User: A methionine on a helix of the target, a carboxymuconolactone decarboxylase family protein from Burkholderiales, meets two heavy-chain loops of this antibody Fv. How do substitutions across the interface fare?

Target: MLTTERKPSSAVLAAANAQAMAHYRDMRVALMPAPGVDTATCEIVLAMQLALRGHEVPFKVHAMRAMAQGVSPSQLEGLLMAGLGVTFVAFEAARALEWLREAQAEAHQSASLPNSNDPGPGPQ

Starting Fv: VH: QVQLQQSGPRLVRPSQTLSLTCAISGDSVSDAIVSWSWIRQSPSRGLEWLGRTMSDYYGKNKYAVSVESRITVNPDTSRNQFTLQLNSVTPEDTALYYCARTNFVVPPPGSFGYWGQGTLVTVSS VL: QSALTQPASVSGSPGQSITISCTGTSSEVGGGSYIHWYQQHPDKAPKVLLYENSKRASGVSSRFSGSKSGNTASLTISGLQAEDQADYHCQSQGIGSPPVFGGGTKLTVL

Predicted complex (target, then binder):
Amino acid sequence: MLTTERKPSSAVLAAANAQAMAHYRDMRVALMPAPGVDTATCEIVLAMQLALRGHEVPFKVHAMRAMAQGVSPSQLEGLLMAGLGVTFVAFEAARALEWLREAQAEAHQSASLPNSNDPGPGPQ
Amino acid sequence: QVQLQQSGPRLVRPSQTLSLTCAISGDSVSDAIVSWSWIRQSPSRGLEWLGRTMSDYYGKNKYAVSVESRITVNPDTSRNQFTLQLNSVTPEDTALYYCARTNFVVPPPGSFGYWGQGTLVTVSS
Amino acid sequence: QSALTQPASVSGSPGQSITISCTGTSSEVGGGSYIHWYQQHPDKAPKVLLYENSKRASGVSSRFSGSKSGNTASLTISGLQAEDQADYHCQSQGIGSPPVFGGGTKLTVL
Repeated sequence: MLTTERKPSSAVLAAANAQAMAHYRDMRVALMPAPGVDTATCEIVLAMQLALRGHEVPFKVHAMRAMAQGVSPSQLEGLLMAGLGVTFVAFEAARALEWLREAQAEAHQSASLPNSNDPGPGPQ
Repeated sequence: QVQLQQSGPRLVRPSQTLSLTCAISGDSVSDAIVSWSWIRQSPSRGLEWLGRTMSDYYGKNKYAVSVESRITVNPDTSRNQFTLQLNSVTPEDTALYYCARTNFVVPPPGSFGYWGQGTLVTVSS
Repeated sequence: QSALTQPASVSGSPGQSITISCTGTSSEVGGGSYIHWYQQHPDKAPKVLLYENSKRASGVSSRFSGSKSGNTASLTISGLQAEDQADYHCQSQGIGSPPVFGGGTKLTVL
């Protein structure tokens, strides 16, 4: 039951003050991408920083945004492994790999439901 | 199962706007892990990616440089479909047009796993 | 947007092996980019055959294999069969780049 009860920080904060969080989103959009750097590269950097900090939900969000910009899951895996022995110790790299695989597994389960009429629950 | 059904005119006059629609079943146009593309095929150029829409935090569609000044791809959540509009067409835009879906998280990531049936569009006077 | 270079046609006899090449720049093919392969039978949409250079899509025969060396990706079909007669397309996937397709290769089974 660990991850299903956690919400993104932005959603929690927006419930407290939606107008302020709209300005926060505008700031985030204005900062992306950094001058002379494409959006995919910026999202990779953010994802790797979040992996180091141990922030599961933000890591998954930014890994998904990197993938939306053309970064494959296999490439993100390779980038996490490239940091092993430099910035990541073993448990840090391993947990981020597990987070990435969890995101893929959740997406795969949703995509693998029978399609005959509706994507209703398949055999569990 | 995901299915893509295309509709739209097969003949368009030069300088007019080509409009095509791709209706989605078995998935949502707002699905956060997929993108929805238009791809065309001609004997002289083969397959050519034109552009996509997706549910992205930054809200930007992406278009091929070759058509970016003339193309719009829009989602329609109420009808669960997405559209292509290509302005100011010439005979060079004559092609077989496909809509297609890419999942960027689940294998085979980054490839076009689902395609519409194709619409042959002729641009001629 | 440039197209990746594929031979316009290849042919082979049943039981033979054939190879289709896909060549581009280092940013399109040679670097960290991935190549996907599609099979397209007449009057049908393309179907994913291989992804990420060499991984087979679900249900694809092990007769299909892929590799990449330098700026060239290759699709190899072993034990050629009549139903393999189709068009074959490569597509690059690069970080931050739009998808680029090859010009396509018509395979004829003699």

Model: Every structure and outcome here is a computational prediction, untested by experiment. Numbering runs sequentially along each chain rather than following an antibody scheme.

User: Heavy-chain I33, in CDR-H1, rests against that methionine, target M64, and against target A107. What does I33Y do?

Model: It is predicted to be beneficial and becomes the running best. Tyrosine keeps both contacts and reaches target S110, so its longer side chain probably covers more of the helical surface.

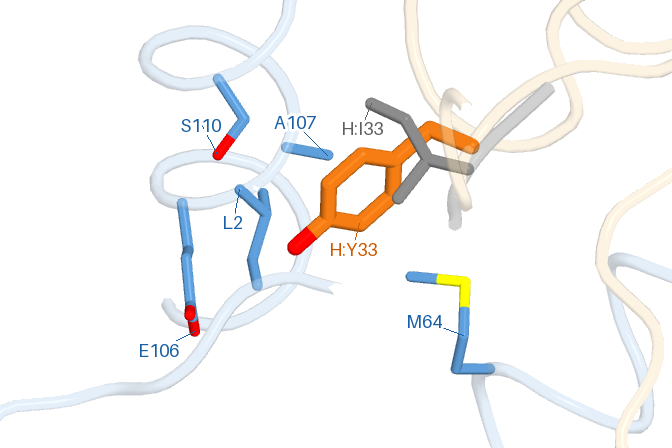
Heavy-chain I33Y, with the old side chain gray, the new one orange and target residues including M64, A107 and S110 blue. In every panel, a dashed line is a polar contact in that particular model; a bond that most other predictions lack is treated as absent in the text.

User: With that tyrosine on target M64, A107 and S110, what about heavy-chain Y33W?

Model: Predicted binding is weaker, so tyrosine stays. Tryptophan adds target A68 and L113 and hydrogen-bonds to the S110 backbone, but the binder shifts and heavy-chain Y57 and Y58 lose contacts. The larger ring may fit only at their expense.

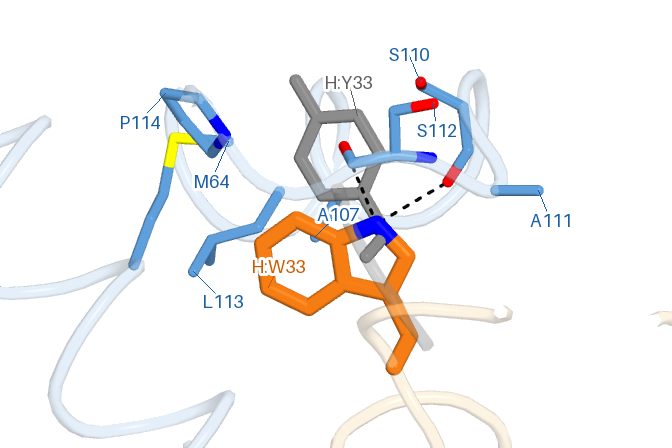
Heavy-chain Y33W beside target M64, A107, S110 and L113.

User: In CDR-H3, heavy-chain F104 lies against target M67 and A68. How does F104N compare?

Model: It is predicted to be neutral and is not kept. Asparagine hydrogen-bonds to the target A107 backbone in an altered pose. New hydrogen bonds from CDR-H2 to target Q69 and R65 may offset the packing lost here and at heavy-chain V105.

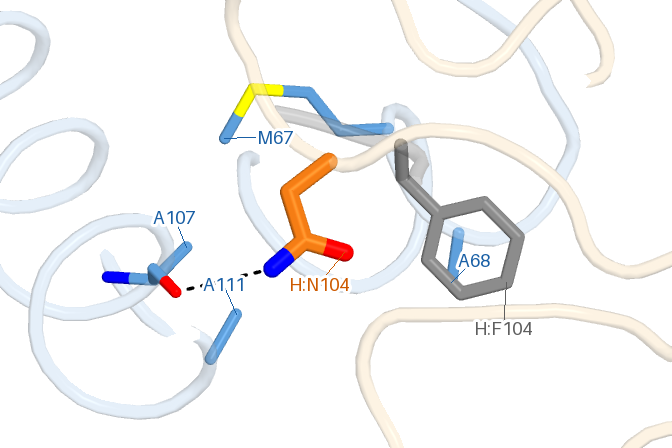
Heavy-chain F104N with target M67, A68 and A107.

User: Light-chain E52, in CDR-L2, hydrogen-bonds to target S74. What happens with E52S?

Model: This step is computed to be unfavorable, and glutamate remains. Serine may be too short to reach target S74, but the variant cannot be placed reliably, so its contacts are unknown.

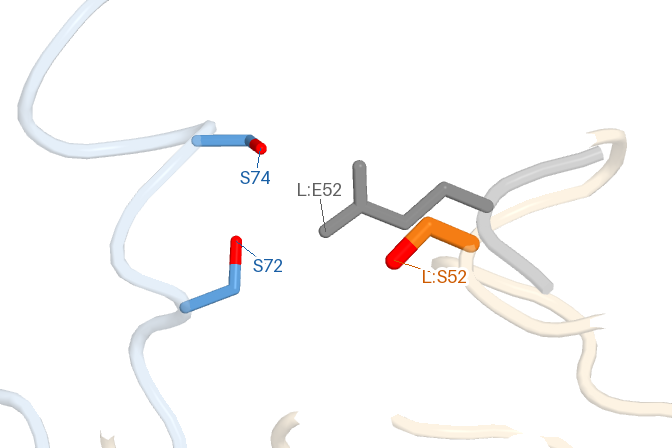
Light-chain E52S with target S72 and S74.

User: Heavy-chain Y58, in CDR-H2, touches target V29, M32, T39 and E43, hydrogen-bonding to the glutamate. What if Y58F removes its hydroxyl?

Model: The substitution is predicted to be deleterious and is dropped. The ring settles against target R28, V29 and R65 as the binder moves, suggesting that the hydroxyl helps position this loop.

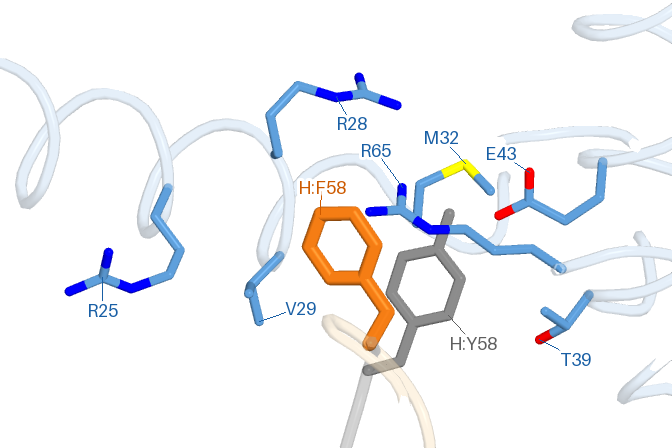
Heavy-chain Y58F among target R28, V29, E43 and R65.

User: Heavy-chain V106, in CDR-H3, sits on target A107 and H108. And V106G?

Model: The running best holds, as predicted binding is weaker. Glycine only grazes target H108, and the pose changes, costing CDR-H2 contacts despite a gained backbone hydrogen bond from heavy-chain V105 to target Q104. Valine's bulk likely braces the loop against the helix.

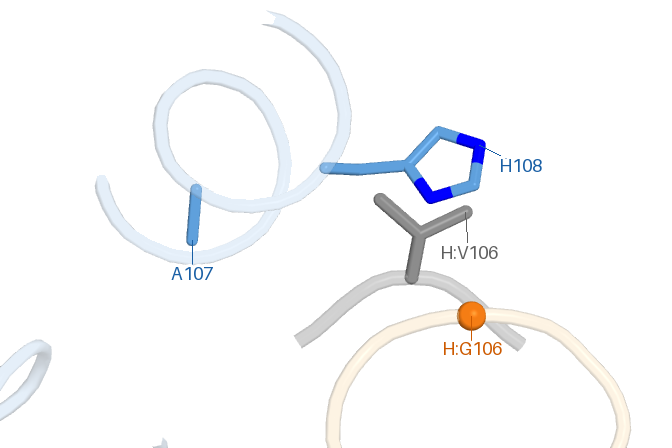
Heavy-chain V106G next to target A107 and H108.

User: Heavy-chain D27, in CDR-H1, only brushes target L113. What comes of D27G?

Model: It is computed to be unfavorable, so aspartate stays. Glycine has no consistent target contact, while heavy-chain Y33 and Y57 lose contacts in a shifted pose. Direct contacts explain little here, though glycine might loosen the loop.

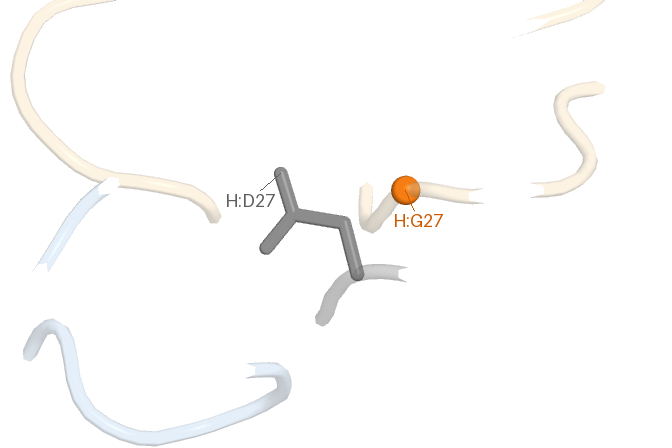
Heavy-chain D27G, with no target residue near enough to draw.

User: Back at heavy-chain Y58, on target V29, M32, T39 and E43, how does Y58V fare?

Model: Predicted binding is weaker, and tyrosine is retained. Valine finds no lasting partner, and heavy-chain Y57 loses its backbone hydrogen bond to target R25 and its packing on R28. Together with Y58F, this suggests that both reach and a polar tip matter.

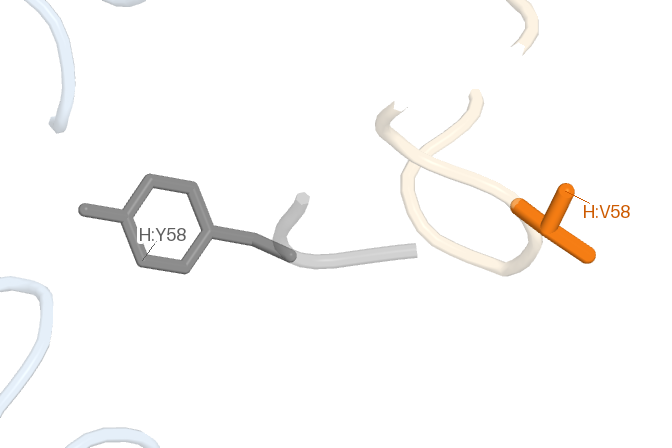
Heavy-chain Y58V, with the old binder overlaid on the new pose and no target residue within drawing range.

User: Light-chain G96, in CDR-L3, skims target D38, A40 and Q69. What about G96K?

Model: It is predicted to be deleterious and is set aside. Lysine forms a salt bridge with target D38, but the binder moves and heavy-chain Y58 leaves target V29. The charge pair may not repay the cost of fitting a long side chain here.

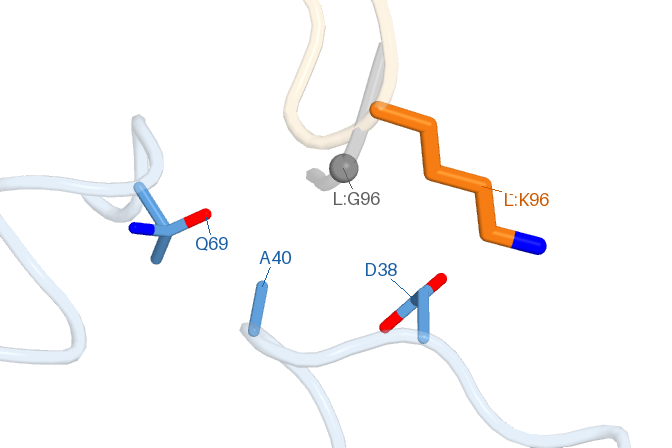
Light-chain G96K near target D38, A40 and Q69.

User: Heavy-chain G59, in CDR-H2, has no stable contact with the target. What does G59V do?

Model: Predicted binding is stronger, and G59V joins I33Y in the running best. Valine lies against target R65, and in the adjusted pose heavy-chain D56 forms a salt bridge with that arginine while heavy-chain Y33 reaches target A103. These gains apparently outweigh the contacts heavy-chain Y57 gives up.

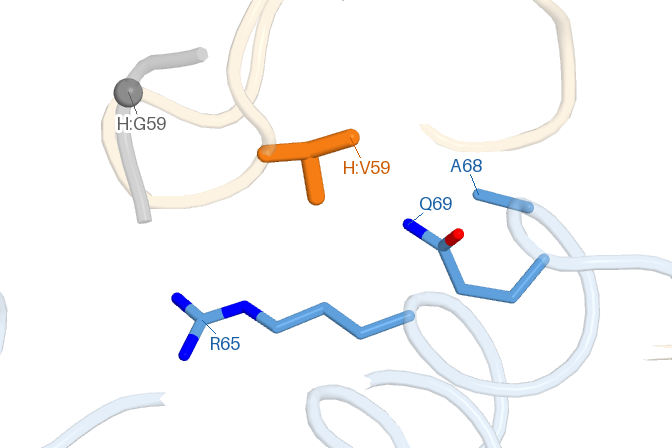
Heavy-chain G59V with target R65, A68 and Q69, the old binder overlaid on the new pose.

User: Light-chain I95, in CDR-L3, leans on target V71. How does I95N turn out?

Model: The step is computed to be unfavorable, leaving isoleucine in place. Asparagine makes only glancing contacts with target V71 and its surroundings. A polar amide is probably a poor replacement for hydrocarbon against valine.

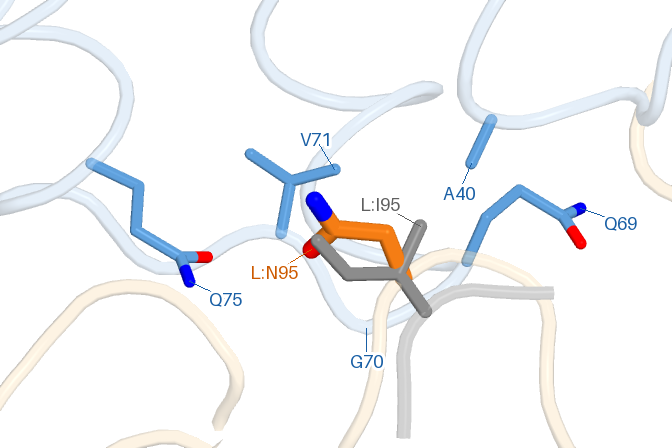
Light-chain I95N beside target G70, V71 and Q75.

User: Heavy-chain A32, in CDR-H1, hardly reaches target M64. And A32T?

Model: Predicted binding is essentially unchanged, and the running best stands. Threonine and heavy-chain D56 both pick up target P121, but that residue lies near the chain's end, where flexibility may make contacts worth little.

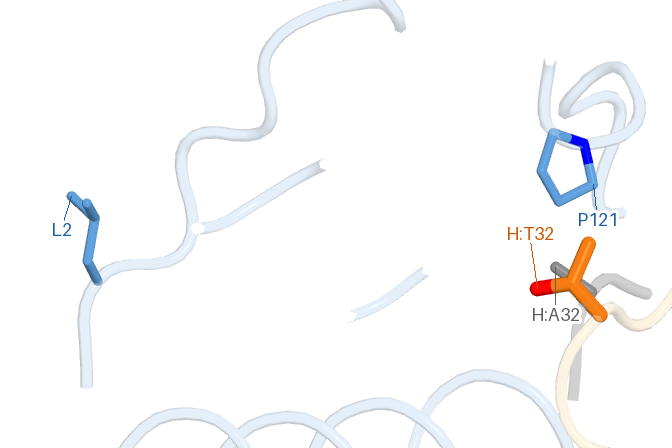
Heavy-chain A32T with target L2 and P121.

User: Heavy-chain Y57, in CDR-H2, now rests on target R25. What happens with Y57E?

Model: It is predicted to be neutral, so tyrosine remains. Glutamate forms a salt bridge with the same arginine, seemingly an even trade for aromatic packing.

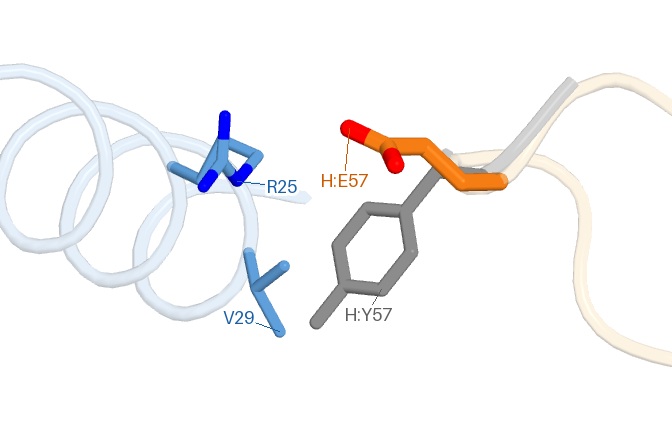
Heavy-chain Y57E near target R25 and V29.

User: Heavy-chain M54, also in CDR-H2, contacts target A68. How does M54Y compare?

Model: Predicted binding is much stronger, and the substitution enters the running best. Tyrosine sits on the same alanine. Elsewhere, light-chain I95 gains target I44, while hydrogen bonds to target Q69 and S72 and a contact with Q104 disappear. A rigid ring may cover the small alanine better than flexible methionine does, but the contacts do not explain so large a gain.

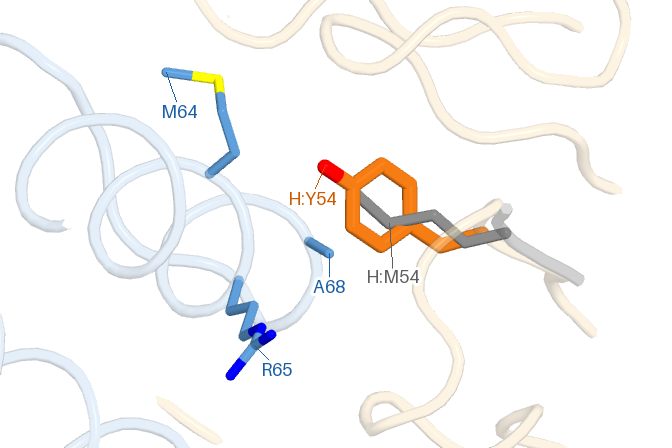
Heavy-chain M54Y with target M64, R65 and A68.

User: Which design ranks highest overall?

Model: Heavy-chain I33Y+M54Y+G59V, whose predicted binding is far stronger than the starting Fv's and whose interface is modelled with confidence.

Its sequence: VH: QVQLQQSGPRLVRPSQTLSLTCAISGDSVSDAYVSWSWIRQSPSRGLEWLGRTYSDYYVKNKYAVSVESRITVNPDTSRNQFTLQLNSVTPEDTALYYCARTNFVVPPPGSFGYWGQGTLVTVSS VL: QSALTQPASVSGSPGQSITISCTGTSSEVGGGSYIHWYQQHPDKAPKVLLYENSKRASGVSSRFSGSKSGNTASLTISGLQAEDQADYHCQSQGIGSPPVFGGGTKLTVL

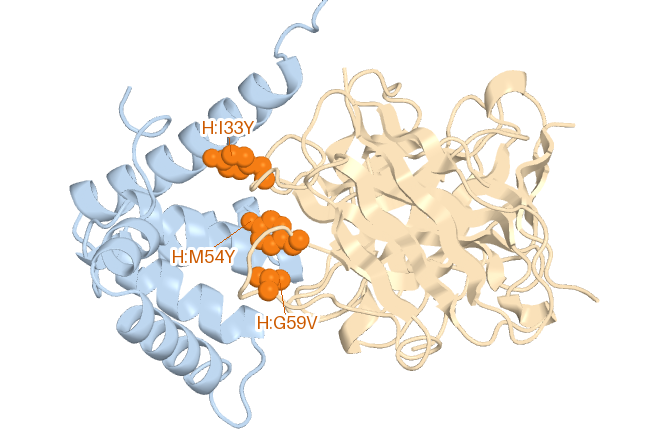
The whole final complex, with the target pale blue, the binder pale orange and side chains that differ from the start as orange spheres.

User: What does this target want from a binder?

Model: The predictions favor broad coverage of the helical surface around target M64, M67, A68 and A107, with tyrosines at heavy-chain 33 and 54 and valine at heavy-chain 106. Heavy-chain F104 and V105 also pack there, although asparagine is tolerated at 104.

Around target R65, they favor heavy-chain V59, accompanied by the salt bridge from heavy-chain D56. Tyrosine is preferred at heavy-chain 58, though its hydrogen bond to target E43 is absent from the final model. Heavy-chain 57 can meet target R25 with either a ring or a negative charge. Light-chain 95 favors a hydrophobic side chain against target V71, and light-chain 52 favors glutamate over serine, for less certain reasons.

The predictions argue against tryptophan at heavy-chain 33, lysine at light-chain 96, and trimming heavy-chain 27, 58 or 106. A new contact appears to help only when it outweighs whatever the rest of the interface gives up.